# Mutating a minibinder against hypoxanthine phosphoribosyltransferase

The target was hypoxanthine phosphoribosyltransferase from Bacillota, an enzyme of purine salvage.

Target sequence: MNANAVGKIIFTAEEIQQKVAETGQIIDADYQGRELVVISVLKGSFYFLADLTRHLTIPLSIDFLSIKAFPDETNKTGVVKFVKDLDLSITGKHVLLVEDVVGTGLTLAYICQHLEAAKPASLKICSLLDNPSERLLTINIDYCCFLMPDQFVVGYGLDYQEKYRNLPYIAAYKREK

The site centered on a target strand running through Gly78, Val79, Val80 and Lys81. Around it lay Lys68 and Phe70, a polar loop including Asp72 and Thr77, a helix bearing Leu106, Ala109 and Tyr110, and a loop containing Leu137.

Starting binder, 76 residues: GLKEVIRRGVRLLREAVREELDPDSDEKEEFTILIPDRGPLYPFTYPLTYHDAATIEAFEDELVDEILRRIREAQQ

A model of the two together, with the target as the first chain:
């Protein structure tokens, strides 16, 4: 019996790479003359970070957070657990936080509170995907590649049960109930 | 209401602890409940072991009331 299948391509590999290049060029221009610490939240933003930063010519450092999220199925609350915090100090630094998907905004807001406690010189947010239909908080996203429809997707870092992250495109995924 | 959101978060915490932690480990790991209310996010962090899931279940009402009290105090 078929359980699940990768469905329609929502964003092709070419569309993703073109948008990532454009976004990277905008960020590079915005930070001319400054140094940037780029922070990615593992694991979903891994490919996005790698491609995005290859378009930056400014001085930069890269660091990672790893957070396990336990989402609320009713989208009213959530639980998170830090697995890995930063290795680098961000005090007084210009910081760009890179995310794969912003949905409810709960995890993102918590990460921002965590980072702001270290008093960076600035903090901006770059997301690959934005799904505002799930939003529980007012969130300012400074750079956004795509607005996605309200459906489950895999590919380009996004997973179902730790699979499909390595697809070079983003596709709908139908789970059999 | 806010109290219902808190209760959902507390139940999710119990579930996360049971799912994530090793029943044979005594090492505490930190979990954070994320409660949004009318704009701000209120995080509550607890150092827990697997066996605390039973305590969370047994004392659910008390934990919910404490979180509610802390949020209301922060809003003053």
């Amino acid at each position: 019996m078929n359980a699940n299948a990768v469905g329609k391509i929502i964003f092709t590999a070419e569309e993703i790479q073109q948008k990532v290049a454009e976004t990277g060029q905008i960020i590079d221009a915005d930070y001319q003359g400054r140094e940037l610490v780029v922070i990615s939240v593992l694991k979903g933003s891994f490919y996005f970070l790698a491609d995005l930063t290859r378009h930056l010519t400014i001085p930069l450092s890269i660091d990672f957070l790893s957070i396990k999220a336990f989402p609320d199925e009713t989208n009213k609350t959530g639980v998170v657990k830090f697995v890995k915090d930063l290795d680098l100090s961000i005090t007084g630094k210009h910081v760009l936080l890179v995310e794969d998907v912003v949905g409810t905004g709960l995890t993102l807001a918590y990460i921002c509170q965590h980072l702001e406690a270290a008093k960076p010189a600035s903090l901006k947010i770059c997301s690959l995907l934005d799904n505002p239909s799930e939003r529980l908080l007012t969130i300012n996203i400074d750079y956004c590649c795509f607005l996605m429809p309200d459906q489950f997707v895999v590919g380009y870092g996004l997973d179902y049960q730790e699979k499909y992250r390595n697809l070079p495109y983003i596709a709908a995924y139908k789970r059999e109930k | 209401g806010l109290k219902e959101v808190i209760r959902r978060g507390v139940r999710l915490l119990r579930e996360a602890v049971r799912e994530e932690l090793d029943p044979d480990s005594d090492e505490k790991e930190e979990f954070t409940i994320l409660i949004p209310d009318r704009g701000p996010l209120y995080p509550f962090t607890y150092p827990l072991t697997y066996h605390d899931a039973a305590t969370i279940e047994a004392f659910e009402d008390e934990l919910v009331d404490e979180i509610l009290r802390r949020i209301r105090e922060a809003q003053q």

The binder's first strand paired with the target's through backbone hydrogen bonds. Its first helix lay over the target's Phe70 and Val79, and its second strand met the target's helix. All structures and outcomes here are computed predictions, untested by experiment.

## 1. Glu66Asp

In the Glu66Asp variant, the binder's hold on the target was predicted to be stronger. This position in the binder's second helix made no lasting contact with the target as either residue, so the interface did not explain the gain. The variant became the running best.

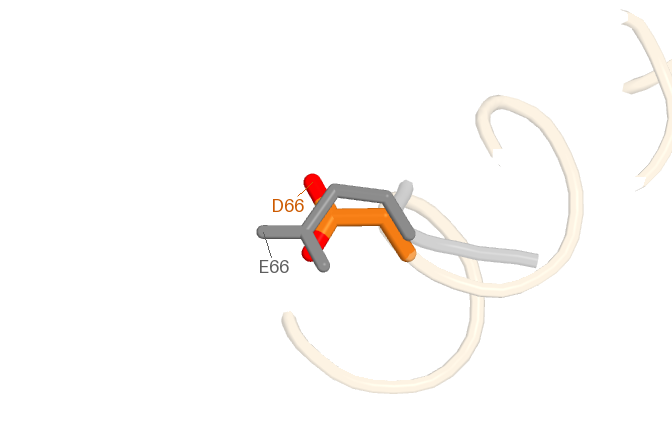
Glu66Asp, with the old side chain gray and the new one orange; target residues, blue in the close-ups, are too distant to appear here. Here and below, any dashes link polar atoms that lie close in one sampled model; only those that persist from model to model count as bonds in the text.

## 2. Thr32Trp

With Thr32Trp, the running best remained by far the better predicted binder. Thr32, in the binder's first strand, made a backbone hydrogen bond with the target's Val80 and both packed against and hydrogen-bonded to Tyr110. Tryptophan kept these and added packing on Val80, but packing was lost at the binder's Leu12, Glu29 and Pro43. The large ring may have unsettled the surrounding fit.

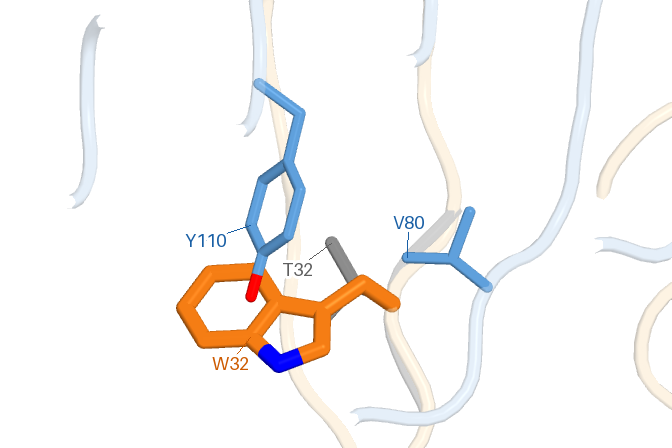
Thr32Trp beside the target's Val80 and Tyr110.

## 3. Leu12Ala, Glu30Pro, Pro40Lys and Glu57Arg

Together, Leu12Ala, Glu30Pro, Pro40Lys and Glu57Arg brought a predicted gain in complex formation. Leu12, in the binder's first helix, had covered the target's Phe70, Pro71, Asp72, Gly78 and Val79; alanine touched only Asp72. Binder positions 30 and 40 stayed at the fringe, and 57 stayed clear of the target. The smaller side chain may have let the helix resettle, since the binder's Ala16 now reached Val79, but no single mutation could be credited. All four entered the running best.

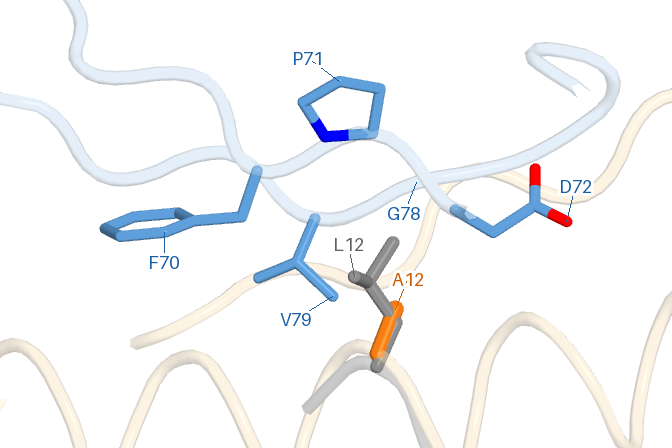
Leu12Ala with the target's Phe70, Pro71, Asp72, Gly78 and Val79.

## 4. Pro30Lys, Leu34Pro, Gly39Ala and Leu41Met

As for Pro30Lys, Leu34Pro, Gly39Ala and Leu41Met, predicted binding suffered greatly, and the variant could not be placed reliably on the target. The binder's Leu34 had made backbone hydrogen bonds to the target's Thr77 and Gly78, and Gly39 to Thr138. Proline lacks the amide hydrogen used in strand pairing, and alanine cannot adopt every bend open to glycine. Either might have contributed, as might changing Leu41 against the target's helix.

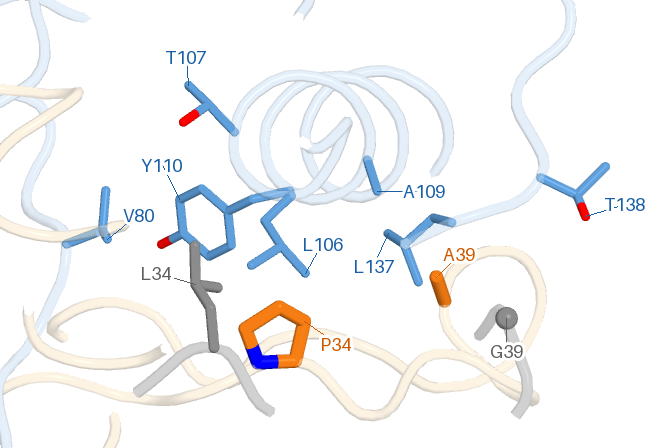
Leu34Pro and Gly39Ala near the target's Val80, Leu106, Tyr110 and Thr138.

## 5. Ile33Met

In the Ile33Met variant, the modelled hold on the target was essentially unchanged. Although it lay in the binder's pairing strand, isoleucine only grazed the target's Thr77, Gly78 and Val79, and methionine grazed the last two. Such light contact probably left little to gain or lose, and Ile33 stayed.

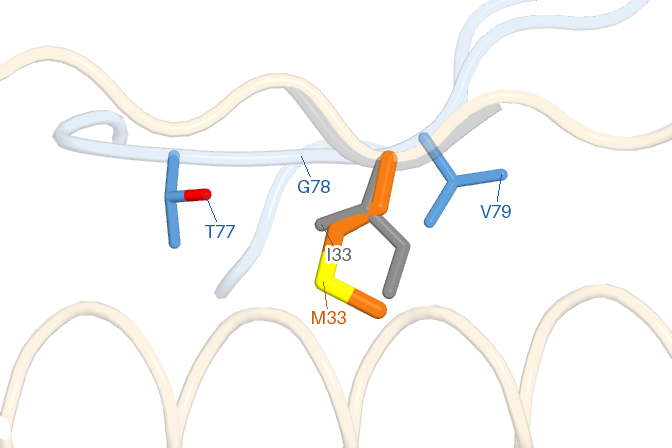
Ile33Met alongside the target's Thr77, Gly78 and Val79.

## 6. Leu41Ala

Leu41Ala left the running best as the better predicted binder. From the binder's second strand, leucine had rested on the target's Ala109, Tyr110 and Leu137. Alanine kept only Leu137, and its new backbone hydrogen bond to Gln113 apparently did not compensate. The position seemed to need a nonpolar side chain long enough to reach the target's helix.

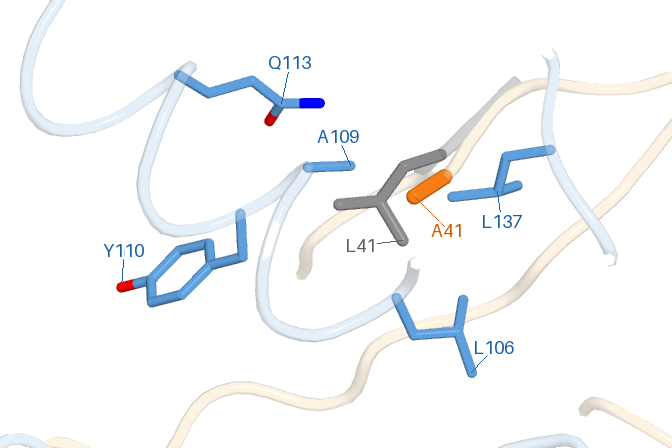
Leu41Ala facing the target's Ala109, Tyr110, Gln113 and Leu137.

## 7. Arg8His, Glu20Lys, Lys40Asp and Thr45Lys

Combining Arg8His, Glu20Lys, Lys40Asp and Thr45Lys caused a large predicted loss in complex formation, leaving no trustworthy bound arrangement. In the binder's first helix, Arg8 had formed a salt bridge with the target's Glu73, and Glu20 with Lys68. Histidine is shorter than arginine and mostly neutral, while Lys20 would face the like charges of Lys68 and Lys81. Positions 40 and 45 had been peripheral, so poor charge matching along the helix was a plausible but unproven cause.

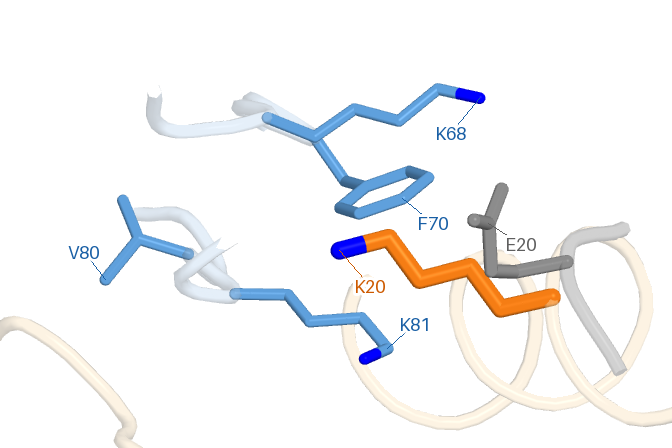
Glu20Lys laid onto the earlier design's pose, near the target's Lys68, Phe70 and Lys81.

## 8. Glu29Asp

In the case of Glu29Asp, predicted binding was about the same. Glu29, in the binder's first strand, packed against the target's Lys81 and formed a salt bridge with it. The shorter aspartate kept the bridge without the packing, suggesting that the packing mattered little. Glu29 was retained.

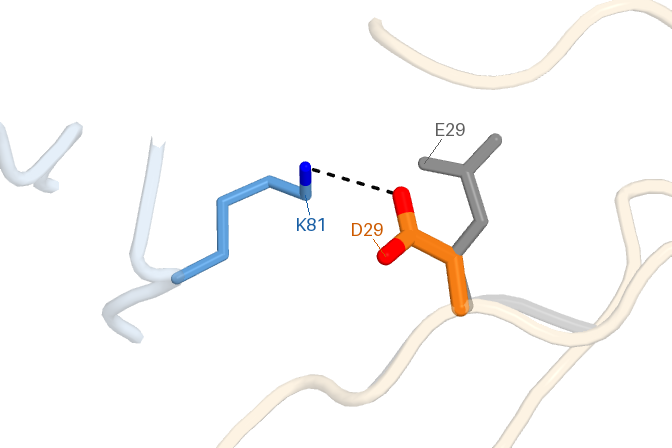
Glu29Asp next to the target's Lys81.

## 9. Thr32Leu

In the Thr32Leu variant, the binder's hold was predicted to be weaker. Leucine preserved the backbone pairing with the target's Val80 and packed on both Val80 and Tyr110, but lost the hydrogen bond to Tyr110. That bond could not be the whole story, since tryptophan had kept it and fared worse still. Size and polarity probably both mattered.

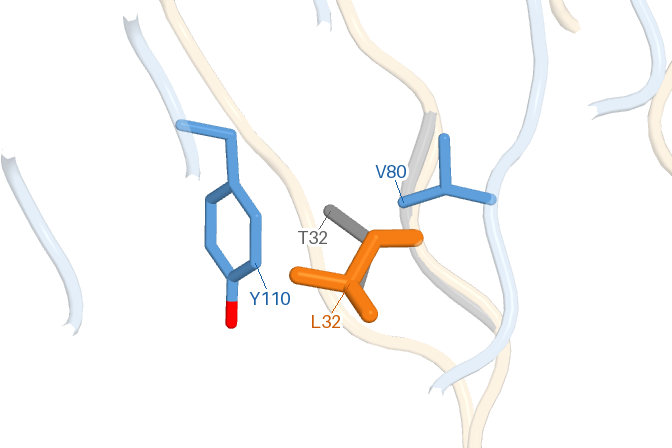
Thr32Leu against the target's Val80 and Tyr110.

## 10. Val5Leu, Pro30Glu, Thr49Ala and Leu63Ile

Against Val5Leu, Pro30Glu, Thr49Ala and Leu63Ile together, the running best was still predicted to bind better. In the binder's first helix, Leu5 added the target's Lys76 to valine's contact with Thr77. Position 30 stayed marginal, and 49 and 63 lay off the interface. Elsewhere the exchange was mixed: the binder's Arg8 and Glu29 lost packing, while Phe31 gained packing and Glu20 a salt bridge. The contacts pointed to no clear cause.

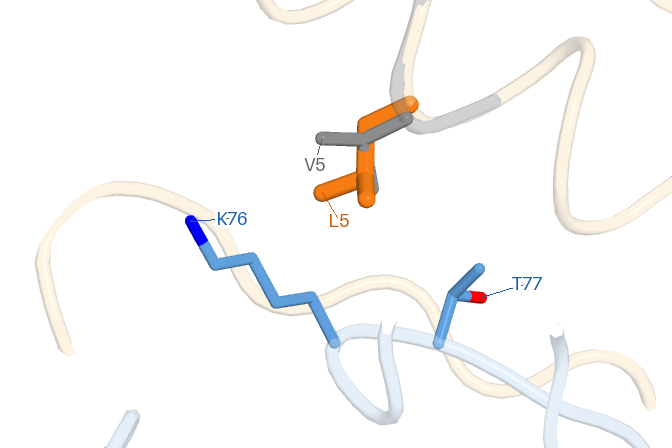
Val5Leu by the target's Lys76 and Thr77.

## 11. Val5Phe, Ala16Val, Thr32Tyr and Ile33Tyr

The set Val5Phe, Ala16Val, Thr32Tyr and Ile33Tyr gave a large predicted loss in complex formation. All four enlarged a binder side chain. Tyr32 reached the target's Phe82 but lost the hydrogen bond to Tyr110, and Tyr33 pressed on Gly78 and Val79. Meanwhile Phe5 only brushed the target, Val16 lost Val79, and the binder's Arg8 no longer packed on Asp72 or Thr74. The added bulk may have displaced the first helix, though no one mutation could be blamed.

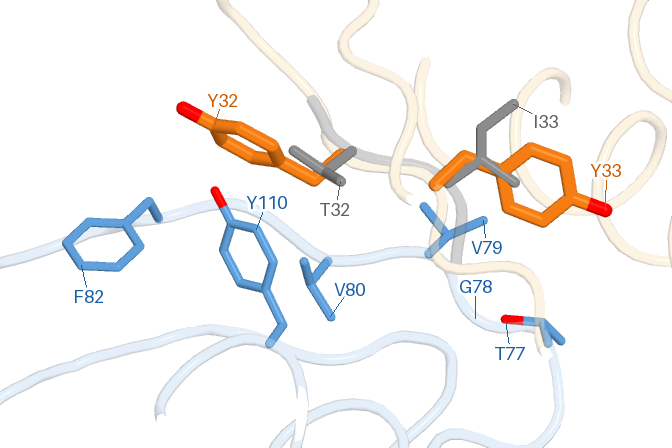
Thr32Tyr and Ile33Tyr with the target's Gly78, Val79, Val80, Phe82 and Tyr110.

## 12. Ile35Val

With Ile35Val, predicted binding was largely unaffected. Both side chains, in the binder's first strand, only skimmed the target's Thr77. Both are also beta-branched and suit a strand, so removing one methyl group probably disturbed little. The running best kept Ile35.

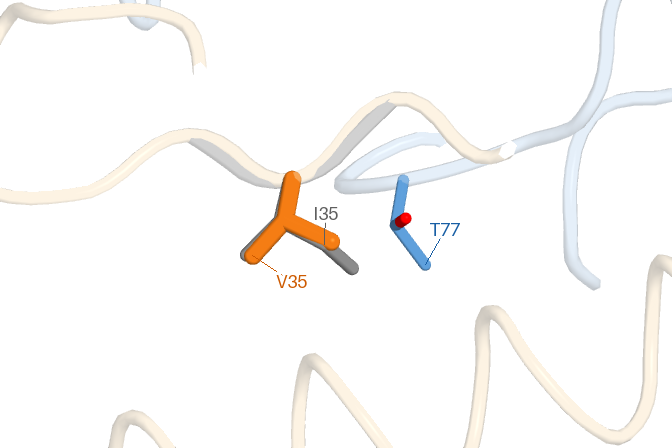
Ile35Val near the target's Thr77.

## 13. Glu29Val

In the Glu29Val variant, the computed hold on the target stayed about level. Valine packed on the target's Lys81 but could not form a salt bridge, and the binder's Glu20 took up one with that lysine instead. Along with the aspartate result, this suggested a tolerant position, perhaps because another acid was nearby. The mutation was not carried forward.

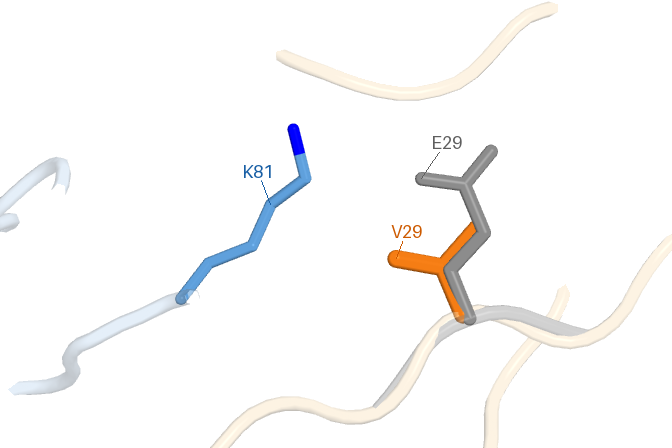
Glu29Val beside the target's Lys81.

## 14. Arg8Lys

Arg8Lys roughly matched the running best as a predicted binder. Like arginine, lysine extended from the binder's first helix to pack on the target's Asp72 and Thr74 and form a salt bridge with Glu73. Either long, positive side chain seemed to suit this acidic loop, and Arg8 remained.

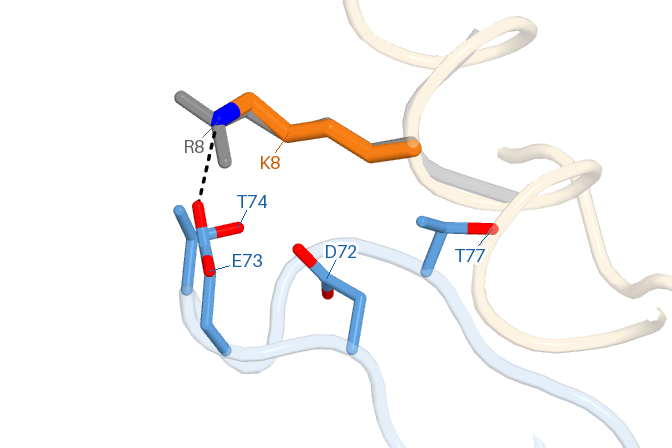
Arg8Lys with the target's Asp72, Glu73, Thr74 and Thr77.

## 15. Leu34Phe

The consequence of Leu34Phe was a large predicted loss in complex formation. From the binder's first strand, leucine had fitted among the target's Val80, Leu106 and Tyr110. Phenylalanine kept the backbone hydrogen bonds but lost Tyr110 and spread along Thr77, Gly78 and Val79. The binder's Pro36 also traded the target's Leu136 for Lys76. The rigid ring probably fitted this hollow poorly, despite touching more of the target.

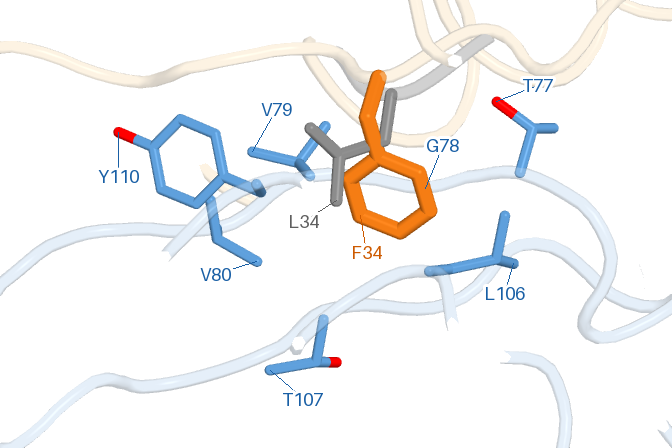
Leu34Phe among the target's Thr77, Gly78, Val79, Val80, Leu106 and Tyr110.

## 16. Ala16Gly, Pro30Ala, Phe31Ala and Leu34Val

As for Ala16Gly, Pro30Ala, Phe31Ala and Leu34Val, predicted binding suffered badly. The binder's Gly16 gave up packing on the target's Phe70 and Val79, and Ala31 on Val79 and Lys81. Val34 kept its backbone bonds but no longer packed on Val80, while position 30 stayed peripheral. The combined loss of nonpolar packing was a likely cause, and glycine may also have loosened the helix.

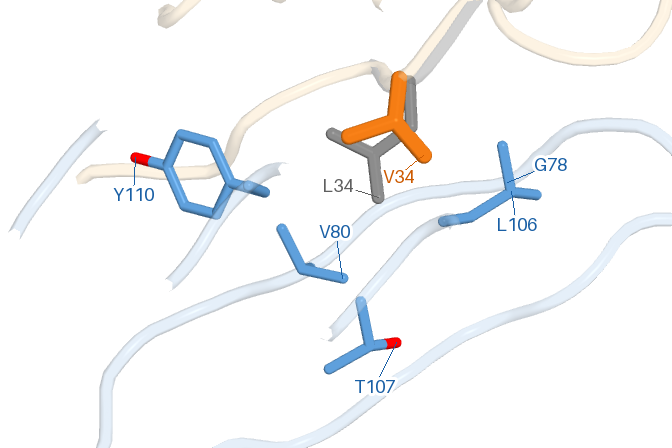
Leu34Val with the target's Gly78, Val80, Leu106 and Tyr110.

## 17. Thr32Asn

In the Thr32Asn variant, the binder's hold was predicted to be much the same. Asparagine kept threonine's backbone pairing with the target's Val80 and its hydrogen bond and packing with Tyr110. It also added packing and a hydrogen bond at Val80, without evident benefit. Being small and polar probably let it succeed threonine more easily than leucine or tryptophan had. Thr32 stayed.

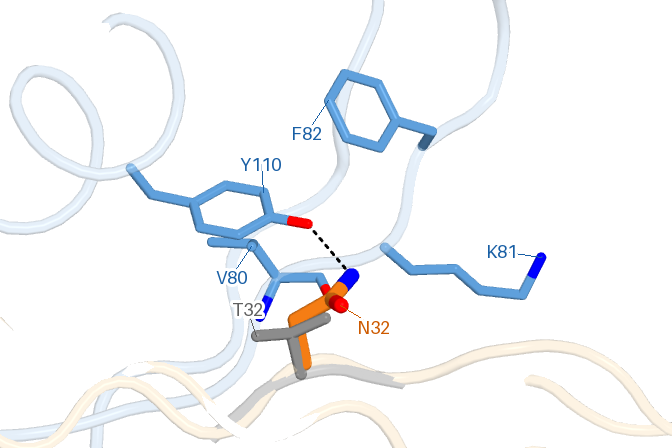
Thr32Asn near the target's Val80, Lys81, Phe82 and Tyr110.

## The overall best and what the target wants

The best design was the third, carrying Glu66Asp, Leu12Ala, Glu30Pro, Pro40Lys and Glu57Arg. It was predicted to bind far better than the starting binder, with a confidently modelled interface.

Final sequence: GLKEVIRRGVRALREAVREELDPDSDEKEPFTILIPDRGKLYPFTYPLTYHDAATIRAFEDELVDDILRRIREAQQ

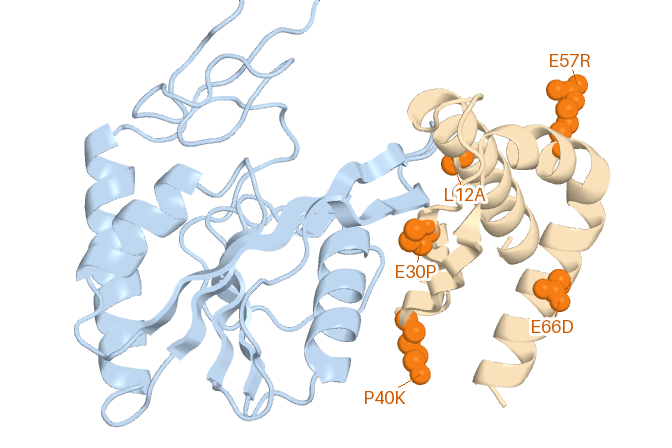
The final complex, with the target pale blue, the binder pale orange and the side chains that differ from the start as orange spheres.

The predictions favored a binder strand paired with the target's Gly78 and Val80 through positions 34 and 32. Position 32 suited a small polar residue, threonine or asparagine, able to hydrogen-bond to the target's Tyr110. Leucine was favored at 34, among the target's Val80, Leu106 and Tyr110, and at 41, against Ala109, Tyr110 and Leu137.

With less certainty, because they changed only in combinations, the predictions supported keeping the binder's Ala12, Ala16, Phe31 and Gly39, and an acidic Glu20 opposite the target's Lys68. Either arginine or lysine at position 8 suited the target's Glu73. Binder positions 29, 33 and 35 tolerated the single mutations tried.

The predictions disfavored bulky or purely nonpolar residues at 32, phenylalanine at 34 and alanine at 41. Combinations that put proline at 34, mismatched charges, or enlarged or trimmed several interface side chains also fared poorly. Overall, the modelled target favored a close fit around the paired strands over simply adding contacts.